# Refining a Three-Part Minibinder Against a LuxR Family Regulator

## The starting design and how it sits

The target is a LuxR family transcriptional regulator from unclassified *Streptomyces*, possibly one domain of it. The binder is a 65-residue minibinder. Every pose and every change in binding described here was computed, not measured in a laboratory.

Target sequence: MNSTSLSTSPSTQPAPRHLAALMSAVRRSRIVTLTGQGADDRSRLATAVACRLRSNFVAGTALVTLERKTGEADLTAALCSLSAGRTAPPAPGRPELPWFTGQDLLLVLDGGQHLTDRAVRRLRHLLALEPGLQLLTTSSRALGLDDEQLFPLTRGR

Starting binder sequence: MSKSVKFKLYGDSSDPAHIALFYAILALRLLDGDDDDDDDEELREAKRMARKALRAAEEELRRRQ

Computed backbone of the complex, before any changes:
Amino acid sequence: MNSTSLSTSPSTQPAPRHLAALMSAVRRSRIVTLTGQGADDRSRLATAVACRLRSNFVAGTALVTLERKTGEADLTAALCSLSAGRTAPPAPGRPELPWFTGQDLLLVLDGGQHLTDRAVRRLRHLLALEPGLQLLTTSSRALGLDDEQLFPLTRGR
Amino acid sequence: MSKSVKFKLYGDSSDPAHIALFYAILALRLLDGDDDDDDDEELREAKRMARKALRAAEEELRRRQ
């Protein structure tokens, strides 16, 4: 039986308790939005989740960092760039073509407060069309996505 | 006008070509579609990029057969 302890250390590493809790939230909820405290704390934690959960998703995890106002065309360009980055020759053990049964991806959007309303509406539409897509965002506020689960960071507890 | 968007991929998959196809399909679905004469230039360019990404992923998978 694992013991879990609360940590409030002010380091550059994410707190172990917060990391485990957020990973659990992502496993239980399709759309999770990390809010609260400083943007750097949110970014470090989201990056750690993307790294730690990479083997849980058939297509792995992708961390997309949004540093300024981001529209739907910007998101599309990011997905195209992710596609281009994955065309390297495959390792031995030739895989089958994807038939999209059981396809899963965790898309991590760091800086969701920068998304335009139109980009959020398009993201909502994409989530409805691709049931294997799971979302973790960081944001200063809720994005307003359907079934969005908030994970507020609190340091003063 | 392009925004500063940075990304990093994490994955243990041994088949980057199939993952590239998946991302290209996501890009196309994000835009839902057709070239429309009413689209602004930025949106038309994004649609062209997504279609190009799809063709590149499909060509890579074909080449491996």
């Amino acid at each position: 039986m694992n013991s879990t302890s609360l940590s409030t250390s002010p380091s550059t590493q994410p707190a172990p308790r917060h990391l485990a809790a957020l990973m659990s939230a992502v496993r239980r909820s399709r759309i999770v939005t990390l809010t609260g405290q400083g943007a750097d704390d949110r970014s470090r934690l989201a990056t750690a989740v993307a790294c730690r959960l990479r083997s849980n998703f058939v297509a792995g995890t992708a961390l997309v960092t949004l540093e300024r106002k981001t529209g739907e065309a910007d998101l599309t360009a990011a997905l195209c760039s992710l596609s281009a980055g994955r065309t390297a020759p495959p390792a031995p053990g030739r895989p089958e073509l994807p038939w999209f049964t059981g396809q899963d991806l965790l898309l991590v959007l760091d800086g969701g407060q920068h998304l335009t309303d139109r980009a959020v509406r398009r993201l909502r539409h994409l989530l409805a069309l691709e049931p294997g897509l799971q979302l973790l965002t960081t944001s200063s506020r809720a994005l307003g996505l359907d079934d969005e689960q908030l994970f507020p960071l609190t340091r003063g507890r | 006008m392009s925004k500063s968007v940075k990304f990093k991929l994490y994955g243990d998959s041994s088949d980057p070509a199939h993952i590239a196809l998946f991302y290209a399909i996501l890009a196309l679905r994000l835009l839902d579609g057709d070239d429309d004469d009413d689209d602004d230039e930025e949106l038309r360019e994004a649609k062209r990029m997504a279609r190009k990404a799809l063709r590149a992923a499909e060509e890579e998978l074909r080449r491996r057969q």

The starting binder sat on the target with three elements. Its strand, residues 5 to 10, lay beside a target strand, with backbone hydrogen bonds from K6, K8 and Y10 to the target's T65, L63 and T61. Its first helix crossed a mostly nonpolar surface that included the target's L79, L105 and L126. Its second helix set small residues, A46 and A53, against the target's A73, T76 and C80. Charge mattered too: the target offers acidic D74 and E130, and basic R54, R86 and R122. Each mutant below was built on the current lead, the best design up to that point.

## The end of helix 1 and the strand's aromatic

The first mutant carried R29A. R29, near the end of the binder's first helix, packed against the target's L129 and E130 and formed a salt bridge with E130. The mutant ranked lower in the prediction, and the starting design remained the current lead. No reliable pose emerged for A29, but alanine has no charge to offer E130, which probably explains the drop.

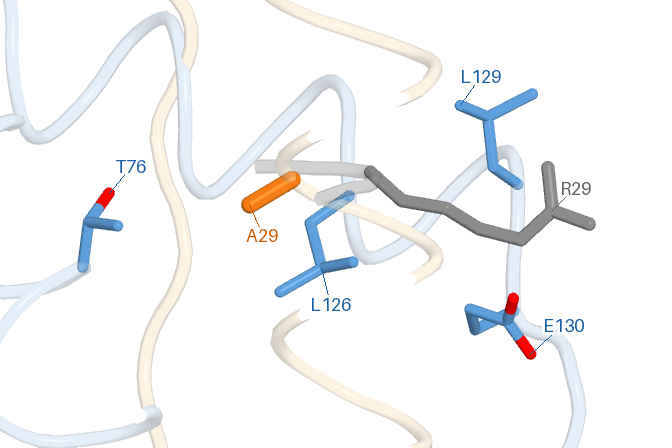
In this close-up of R29A, laid onto the earlier design's pose, the old side chain is gray, the new one orange, and the target's T76, L126, L129 and E130 blue. Here and below, any dashes link polar atoms that lie close in one sampled model; the discussion ignores those that don't recur across predictions.

The next mutant paired K3R with Y10L. K3, in the loop before the strand, rested on the target's D74. Y10, on the strand, packed on the target's A50, C51, R54, T61 and L63 and paired with T61 through its backbone. The prediction put the mutant level with the current lead, which was kept. R3 held no steady contact. L10 kept the backbone pairing but packed only on A50, and L9 lost A62, while H18 gained the target's W99. These shifts may have offset one another.

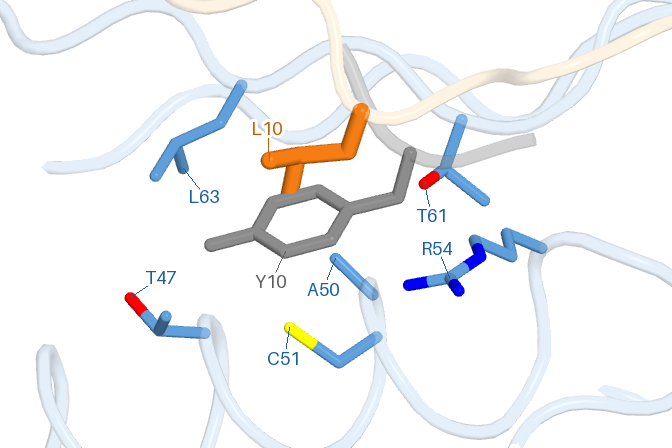
Close-up of Y10L with the target's T47, A50, C51, R54, T61 and L63.

## The face of helix 1 and the loop after it

Two helix 1 mutations came next, H18E and A27L. H18 packed on the target's P98, and A27 sat against the target's L79. This mutant came out behind in the prediction and was set aside. Its pose was too uncertain to read contacts from. Leucine is much bulkier than alanine and may have crowded the surface near L79, but the two mutations were not separated.

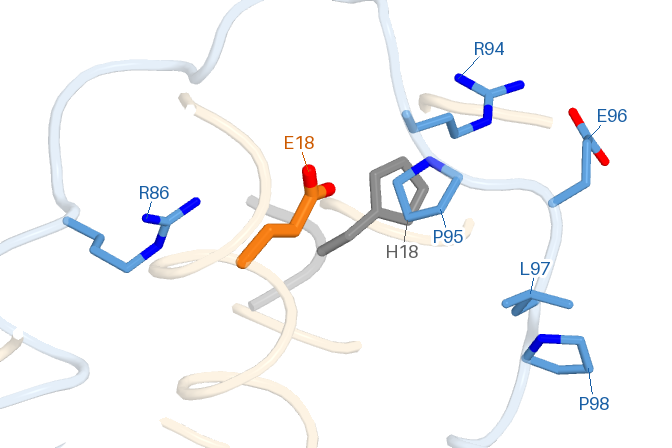
Close-up of H18E with the target's R86, R94, P95, E96, L97 and P98.

A four-mutation mutant followed: F7L, H18Q, Y23L and D32A. F7, on the strand, packed on the target's V64, S81 and L82, while H18 met P98. Y23, on helix 1, covered A62, L82, S83, R86 and L105. D32, in the loop after helix 1, lay lightly near R122 and H125. The mutant ranked about even with the current lead, which did not change. With no dependable pose and four mutations at once, any individual gains or losses stay hidden.

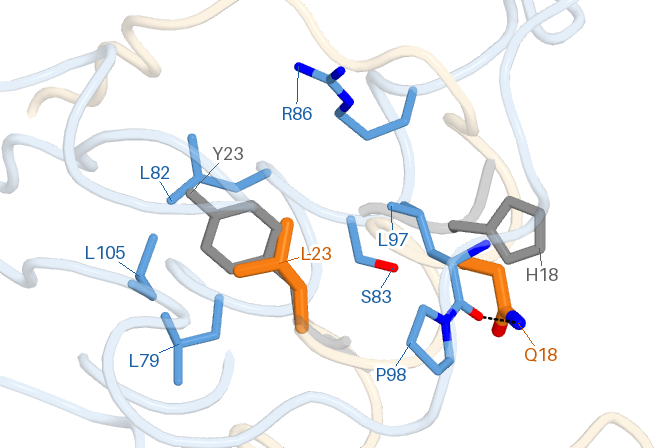
Close-up of Y23L and H18Q with the target's L79, L82, S83, R86, L97, P98 and L105.

D32 was then tested alone, as D32E, starting from the same light contact with the target's R122 and H125. The prediction showed no real difference, and D32 stayed. E32 made a backbone hydrogen bond to R122, and P16 gained packing on A88. Both side chains are acidic, so the swap probably changed little beside basic R122.

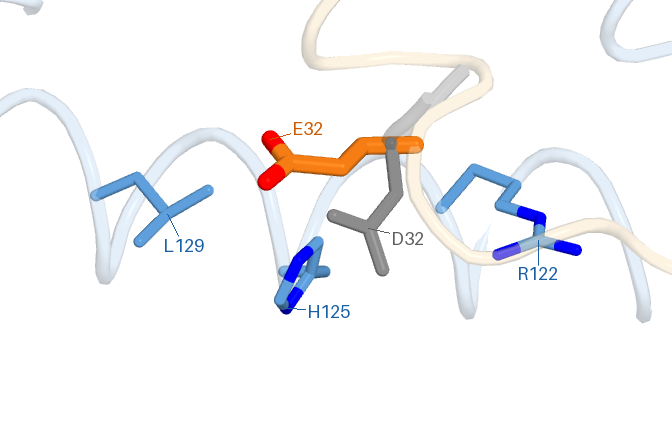
Close-up of D32E with the target's R122, H125 and L129.

R29A returned, this time with L31K. R29 still held the target's E130 by a salt bridge, and L31, two residues further along the helix, packed on T76. The double mutant ranked lower, so both original residues stayed. Its contacts could not be modelled with confidence. Losing the arginine's charge probably hurt again; what lysine added or cost at position 31 is unresolved.

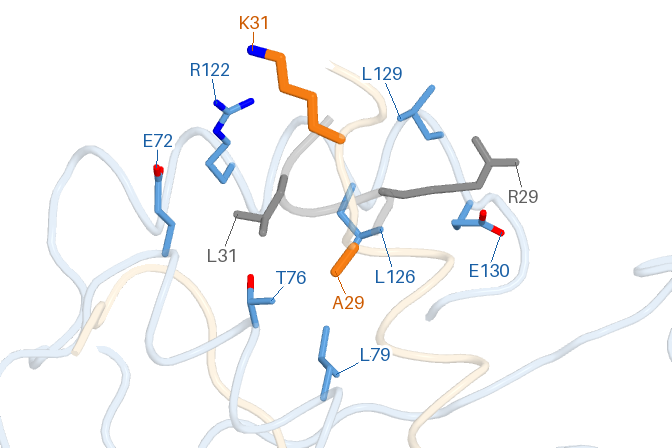
Close-up of R29A and L31K, laid onto the earlier design's pose, with the target's E72, T76, L79, R122, L126, L129 and E130.

## The strand's first residue and the start of helix 1

V5K and A46E were tried together. V5, the first strand residue, packed on the target's L66. A46, on helix 2, nestled against the target's A73 and T76. This mutant fell behind the current lead in the prediction and was dropped. No trustworthy pose was available, but both mutations put a long, charged side chain where a smaller nonpolar one had packed, a likely poor exchange.

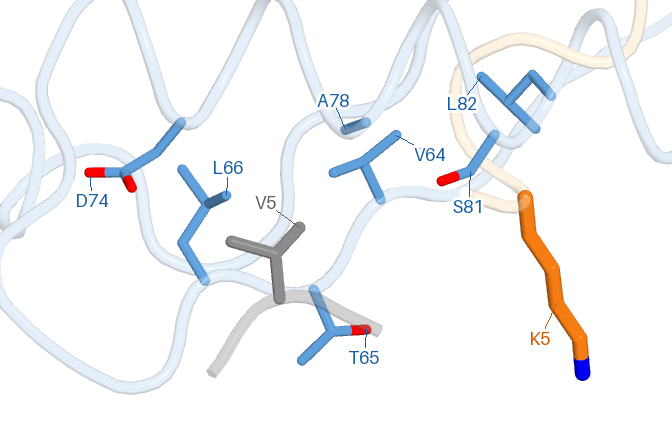
Close-up of V5K, laid onto the earlier design's pose, with the target's V64, T65, L66, D74, A78, S81 and L82.

Position 5 came up again in a mutant with V5T and H18Q. The old residues were the same: V5 on the target's L66, and H18 on P98. The mutant ranked higher in the prediction and became the current lead, carrying both mutations forward. T5 brushed V64, T65, L66 and A78, and Q18 lightly touched L97, W99 and F100, while R64 lost its packing on P90. These modest contacts do not account for the gain.

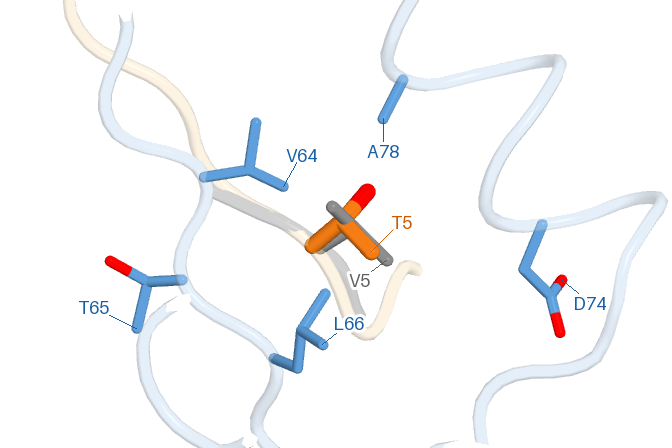
Close-up of V5T with the target's V64, T65, L66, D74 and A78.

The next mutant combined D15T with A20L. D15, in the loop before helix 1, had no steady target contact. A20, on the helix, packed on the target's S83 and made a backbone hydrogen bond to it. The mutant came out behind, leaving the lead unchanged. The new pose was unclear; leucine's extra bulk at position 20 may have been hard to fit against S83.

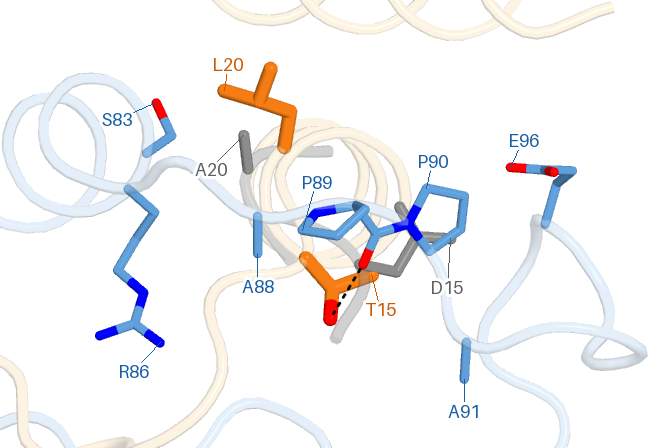
Close-up of A20L and D15T with the target's S83, R86, A88, P89, P90, A91 and E96.

## The lightly touching side of helix 1 and the middle of the strand

I25T and A56E were then combined. I25, on helix 1, grazed the target's E130, while A56, on helix 2, had no steady target contact. The mutant came out ahead in the prediction, and both mutations entered the current lead. T25 still only grazed E130, E56 remained without a steady contact, and L9 lost its packing on R86. Nothing in these contacts explains the improvement.

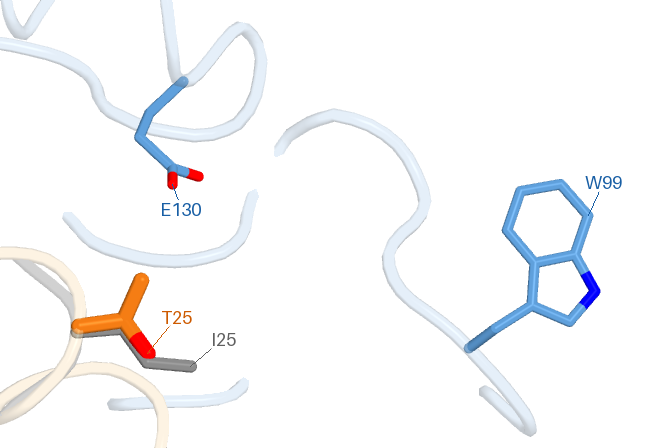
Close-up of I25T with the target's W99 and E130.

Three mutations followed: Y10F, S13R and F22T. Y10 packed on the target's A50, C51 and R54 and paired with T61 through its backbone. S13, in the next loop, lightly touched P90, and F22, on helix 1, packed on D104 and L105. The triple mutant ranked higher and became the current lead. F10 kept all of Y10's listed contacts, so the aromatic ring seems to serve without its hydroxyl. R13 brushed S55, P90 and L97; T22 only grazed A59 and L105. Elsewhere, D12 formed a salt bridge with the target's R54, S14's side chain hydrogen-bonded to the backbone of V58, and Y23 gained L79, while L31 lost E72. The credit cannot be divided among the three.

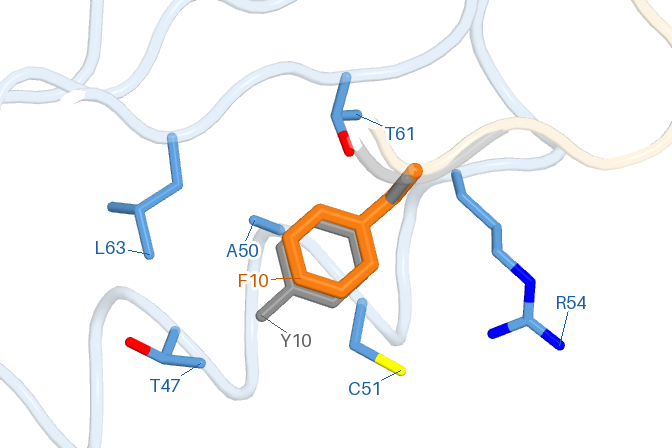
Close-up of Y10F with the target's T47, A50, C51, R54, T61 and L63.

F7L was now tested by itself. F7 packed on the target's V64, S81 and L82. The mutant came out ahead in the prediction, and L7 joined the current lead. The pose shifted, and L7 packed on A62, V64, A78, L79 and L82. T5 gained D74, F10 gained L63 and Q18 gained W99. In exchange, A20 lost its backbone hydrogen bond to S83, Y23 its packing on S83, and L30 its packing on T76. The smaller nonpolar side chain probably suited this mostly nonpolar patch better.

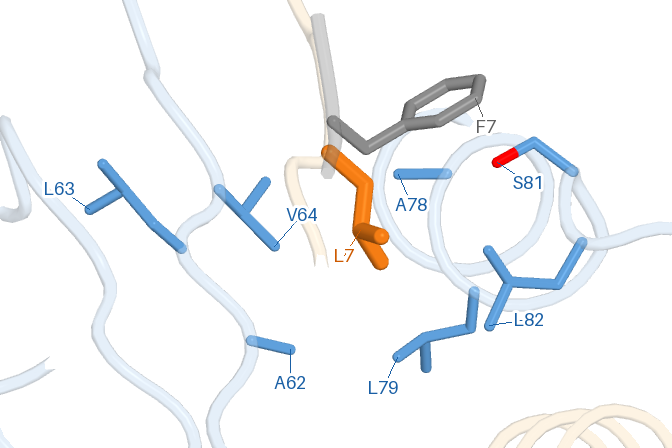
Close-up of F7L with the target's A62, L63, V64, A78, L79, S81 and L82.

## Helix 2 and the residues it supports

P16Y and E42R came as a pair. P16, at the start of helix 1, lightly touched the target's S83 and A84. E42, at the start of helix 2, packed on A73 with its negative charge close to that of D74. The mutant ranked far lower and was rejected. Yet Y16 packed on T87 and A88, and R42 formed a salt bridge with D74. Losses appeared elsewhere: T5's packing on D74, L30's backbone hydrogen bond to R122, and E60's hydrogen bond to T87. New local contacts evidently did not guarantee a better prediction, and the mutations cannot be judged separately.

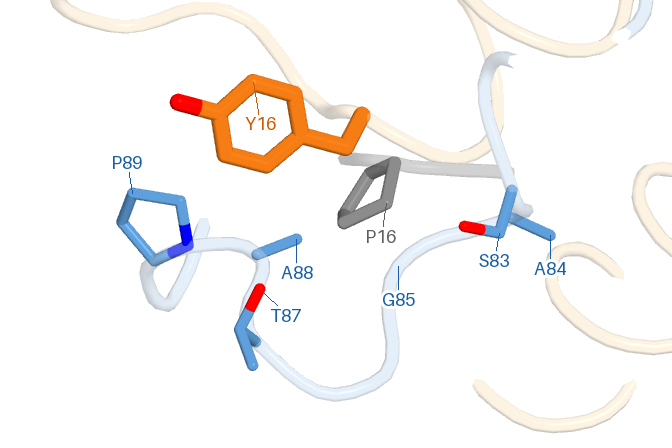
Close-up of P16Y with the target's S83, A84, G85, T87, A88 and P89.

R64L was a single mutation near the end of helix 2, where R64 packed on the target's T87. It dropped the mutant far below the current lead in the prediction, so R64 stayed. L64 had no steady target contact. K6 gained a salt bridge with E67, A20 a backbone hydrogen bond to S83, and T22 packing on A59, while T5 lost D74 and L7 lost A62 and L79. Leucine lacks arginine's length and charge, a likely part of the cost.

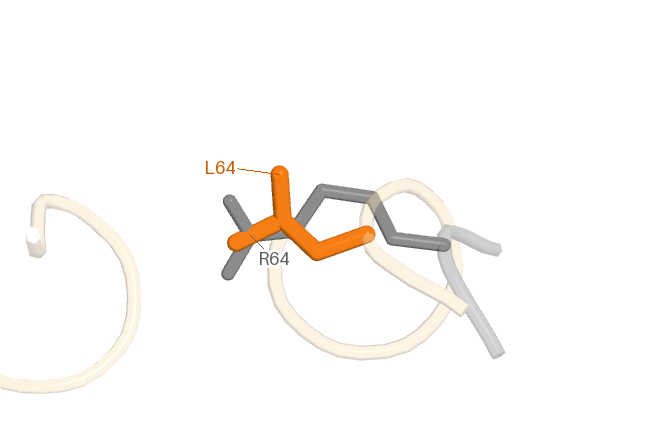
Close-up of R64L, with the old binder laid onto the new pose and no target residue close enough to be drawn.

E58P, also on helix 2, changed a residue with no steady target contact. The mutant ranked far lower, and E58 was retained. P58 made no steady contact either. T25 gained W99, but A20 lost A84, L30 lost L123, and Y23 lost its hydrogen bond to the backbone of A59. Proline disfavors the middle of a helix, so the harm probably came through the binder's own shape.

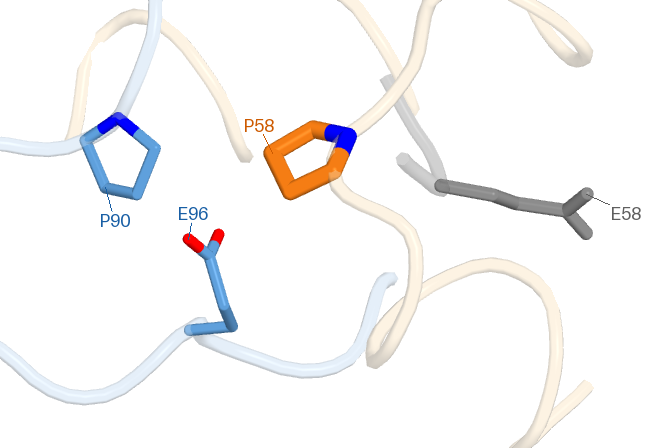
Close-up of E58P, with the old binder laid onto the new pose and the target's P90 and E96.

A triple mutant then carried Y23T, E56Q and R63Y. Y23 packed on the target's A62, L79, L82 and L105, and its side chain hydrogen-bonded to the backbone of A59. E56 lightly touched A84, and R63 lightly touched T87. The mutant came out far behind in the prediction, and none of its mutations was kept. Its pose was not dependable. Threonine is too small to replace tyrosine's broad packing, a plausible contributor, though the other two mutations may also have mattered.

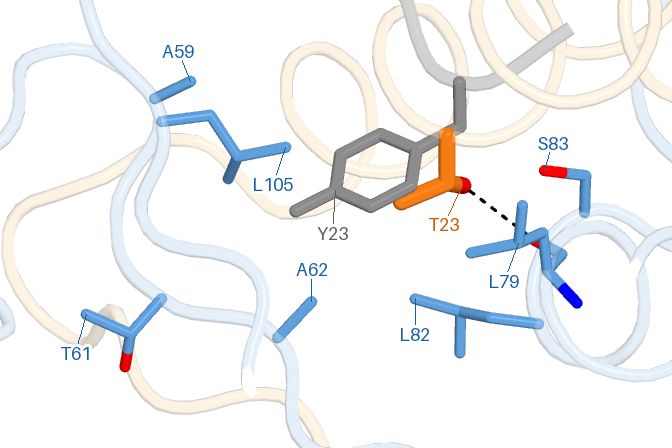
Close-up of Y23T with the target's A59, T61, A62, L79, L82, S83 and L105.

## The strand's edge and the loop before it

K6W altered a strand residue whose backbone paired with the target's T65. The mutant ranked level with the current lead, and K6 was retained. W6 kept the backbone pairing and packed on T65 and E67. T25 also gained F100, E60 gained G85, and R64 gained a hydrogen bond to T87. The added contacts brought no clear predicted benefit, and they do not show why.

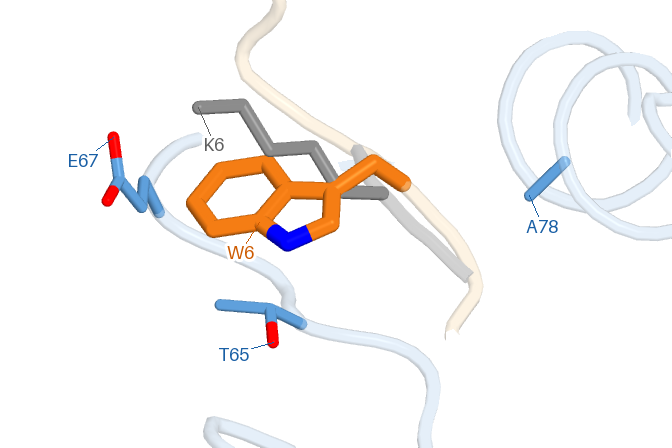
Close-up of K6W with the target's T65, E67 and A78.

The last mutant combined K3S, T5A, L26I and L54H. K3 and L54 had no steady target contact. T5 packed on the target's D74, and L26, on helix 1, packed on L105, L126 and E130. The mutant ranked higher in the prediction, so all four mutations were carried forward. A5 and I26 kept the listed contacts of the residues they replaced, while S3 and H54 still had no steady ones. S4 gained a hydrogen bond to D74, and R64 one to T87. Those new polar contacts may have helped, but the gain belongs to the set.

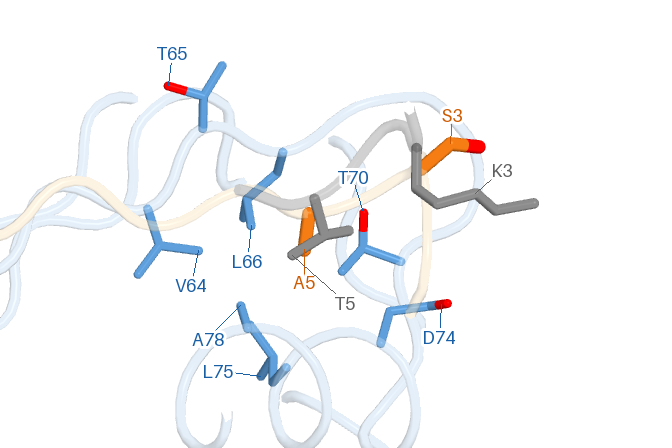
Close-up of T5A and K3S with the target's V64, T65, L66, T70, D74, L75 and A78.

This last lead was the best design overall, ranked far above the starting design in the prediction.

Final binder sequence: MSSSAKLKLFGDRSDPAQIALTYATIALRLLDGDDDDDDDEELREAKRMARKAHREAEEELRRRQ

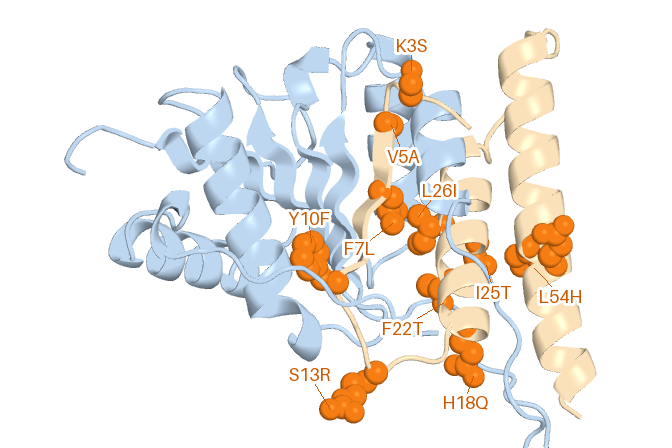
The whole final complex, with the target pale blue, the binder pale orange, and side chains that differ from the start shown as orange spheres.

## What this target wants from a binder

The predictions favored a strand that keeps its backbone pairing with the target's T61, L63 and T65. At position 7, leucine was favored over phenylalanine when tested alone in the later lead. Position 10 seemed suited to an aromatic: phenylalanine kept tyrosine's contacts, though it arrived with other mutations. Position 5 accepted small residues in improved mutants, while lysine appeared in a weaker-ranked pair.

On helix 1, the clearest need was arginine at position 29, facing the target's E130. Tyrosine at 23 provided broad packing, and alanine at 20 and 27 kept the helix slim; replacements there never improved the ranking, but always came with other mutations. Glutamine was acceptable at 18 within an improved pair.

On helix 2, the predictions favored arginine at 64 beside T87 and strongly disfavored proline at 58. A small residue at 46 suits the target's A73 and T76, although glutamate there was tested only alongside V5K.

The broader lesson is to protect the strand pairing, match charge at E130, use nonpolar side chains of fitting size, and preserve the helices. Extra contacts alone are a poor guide: K6W and the P16Y and E42R pair both gained some without improving the prediction.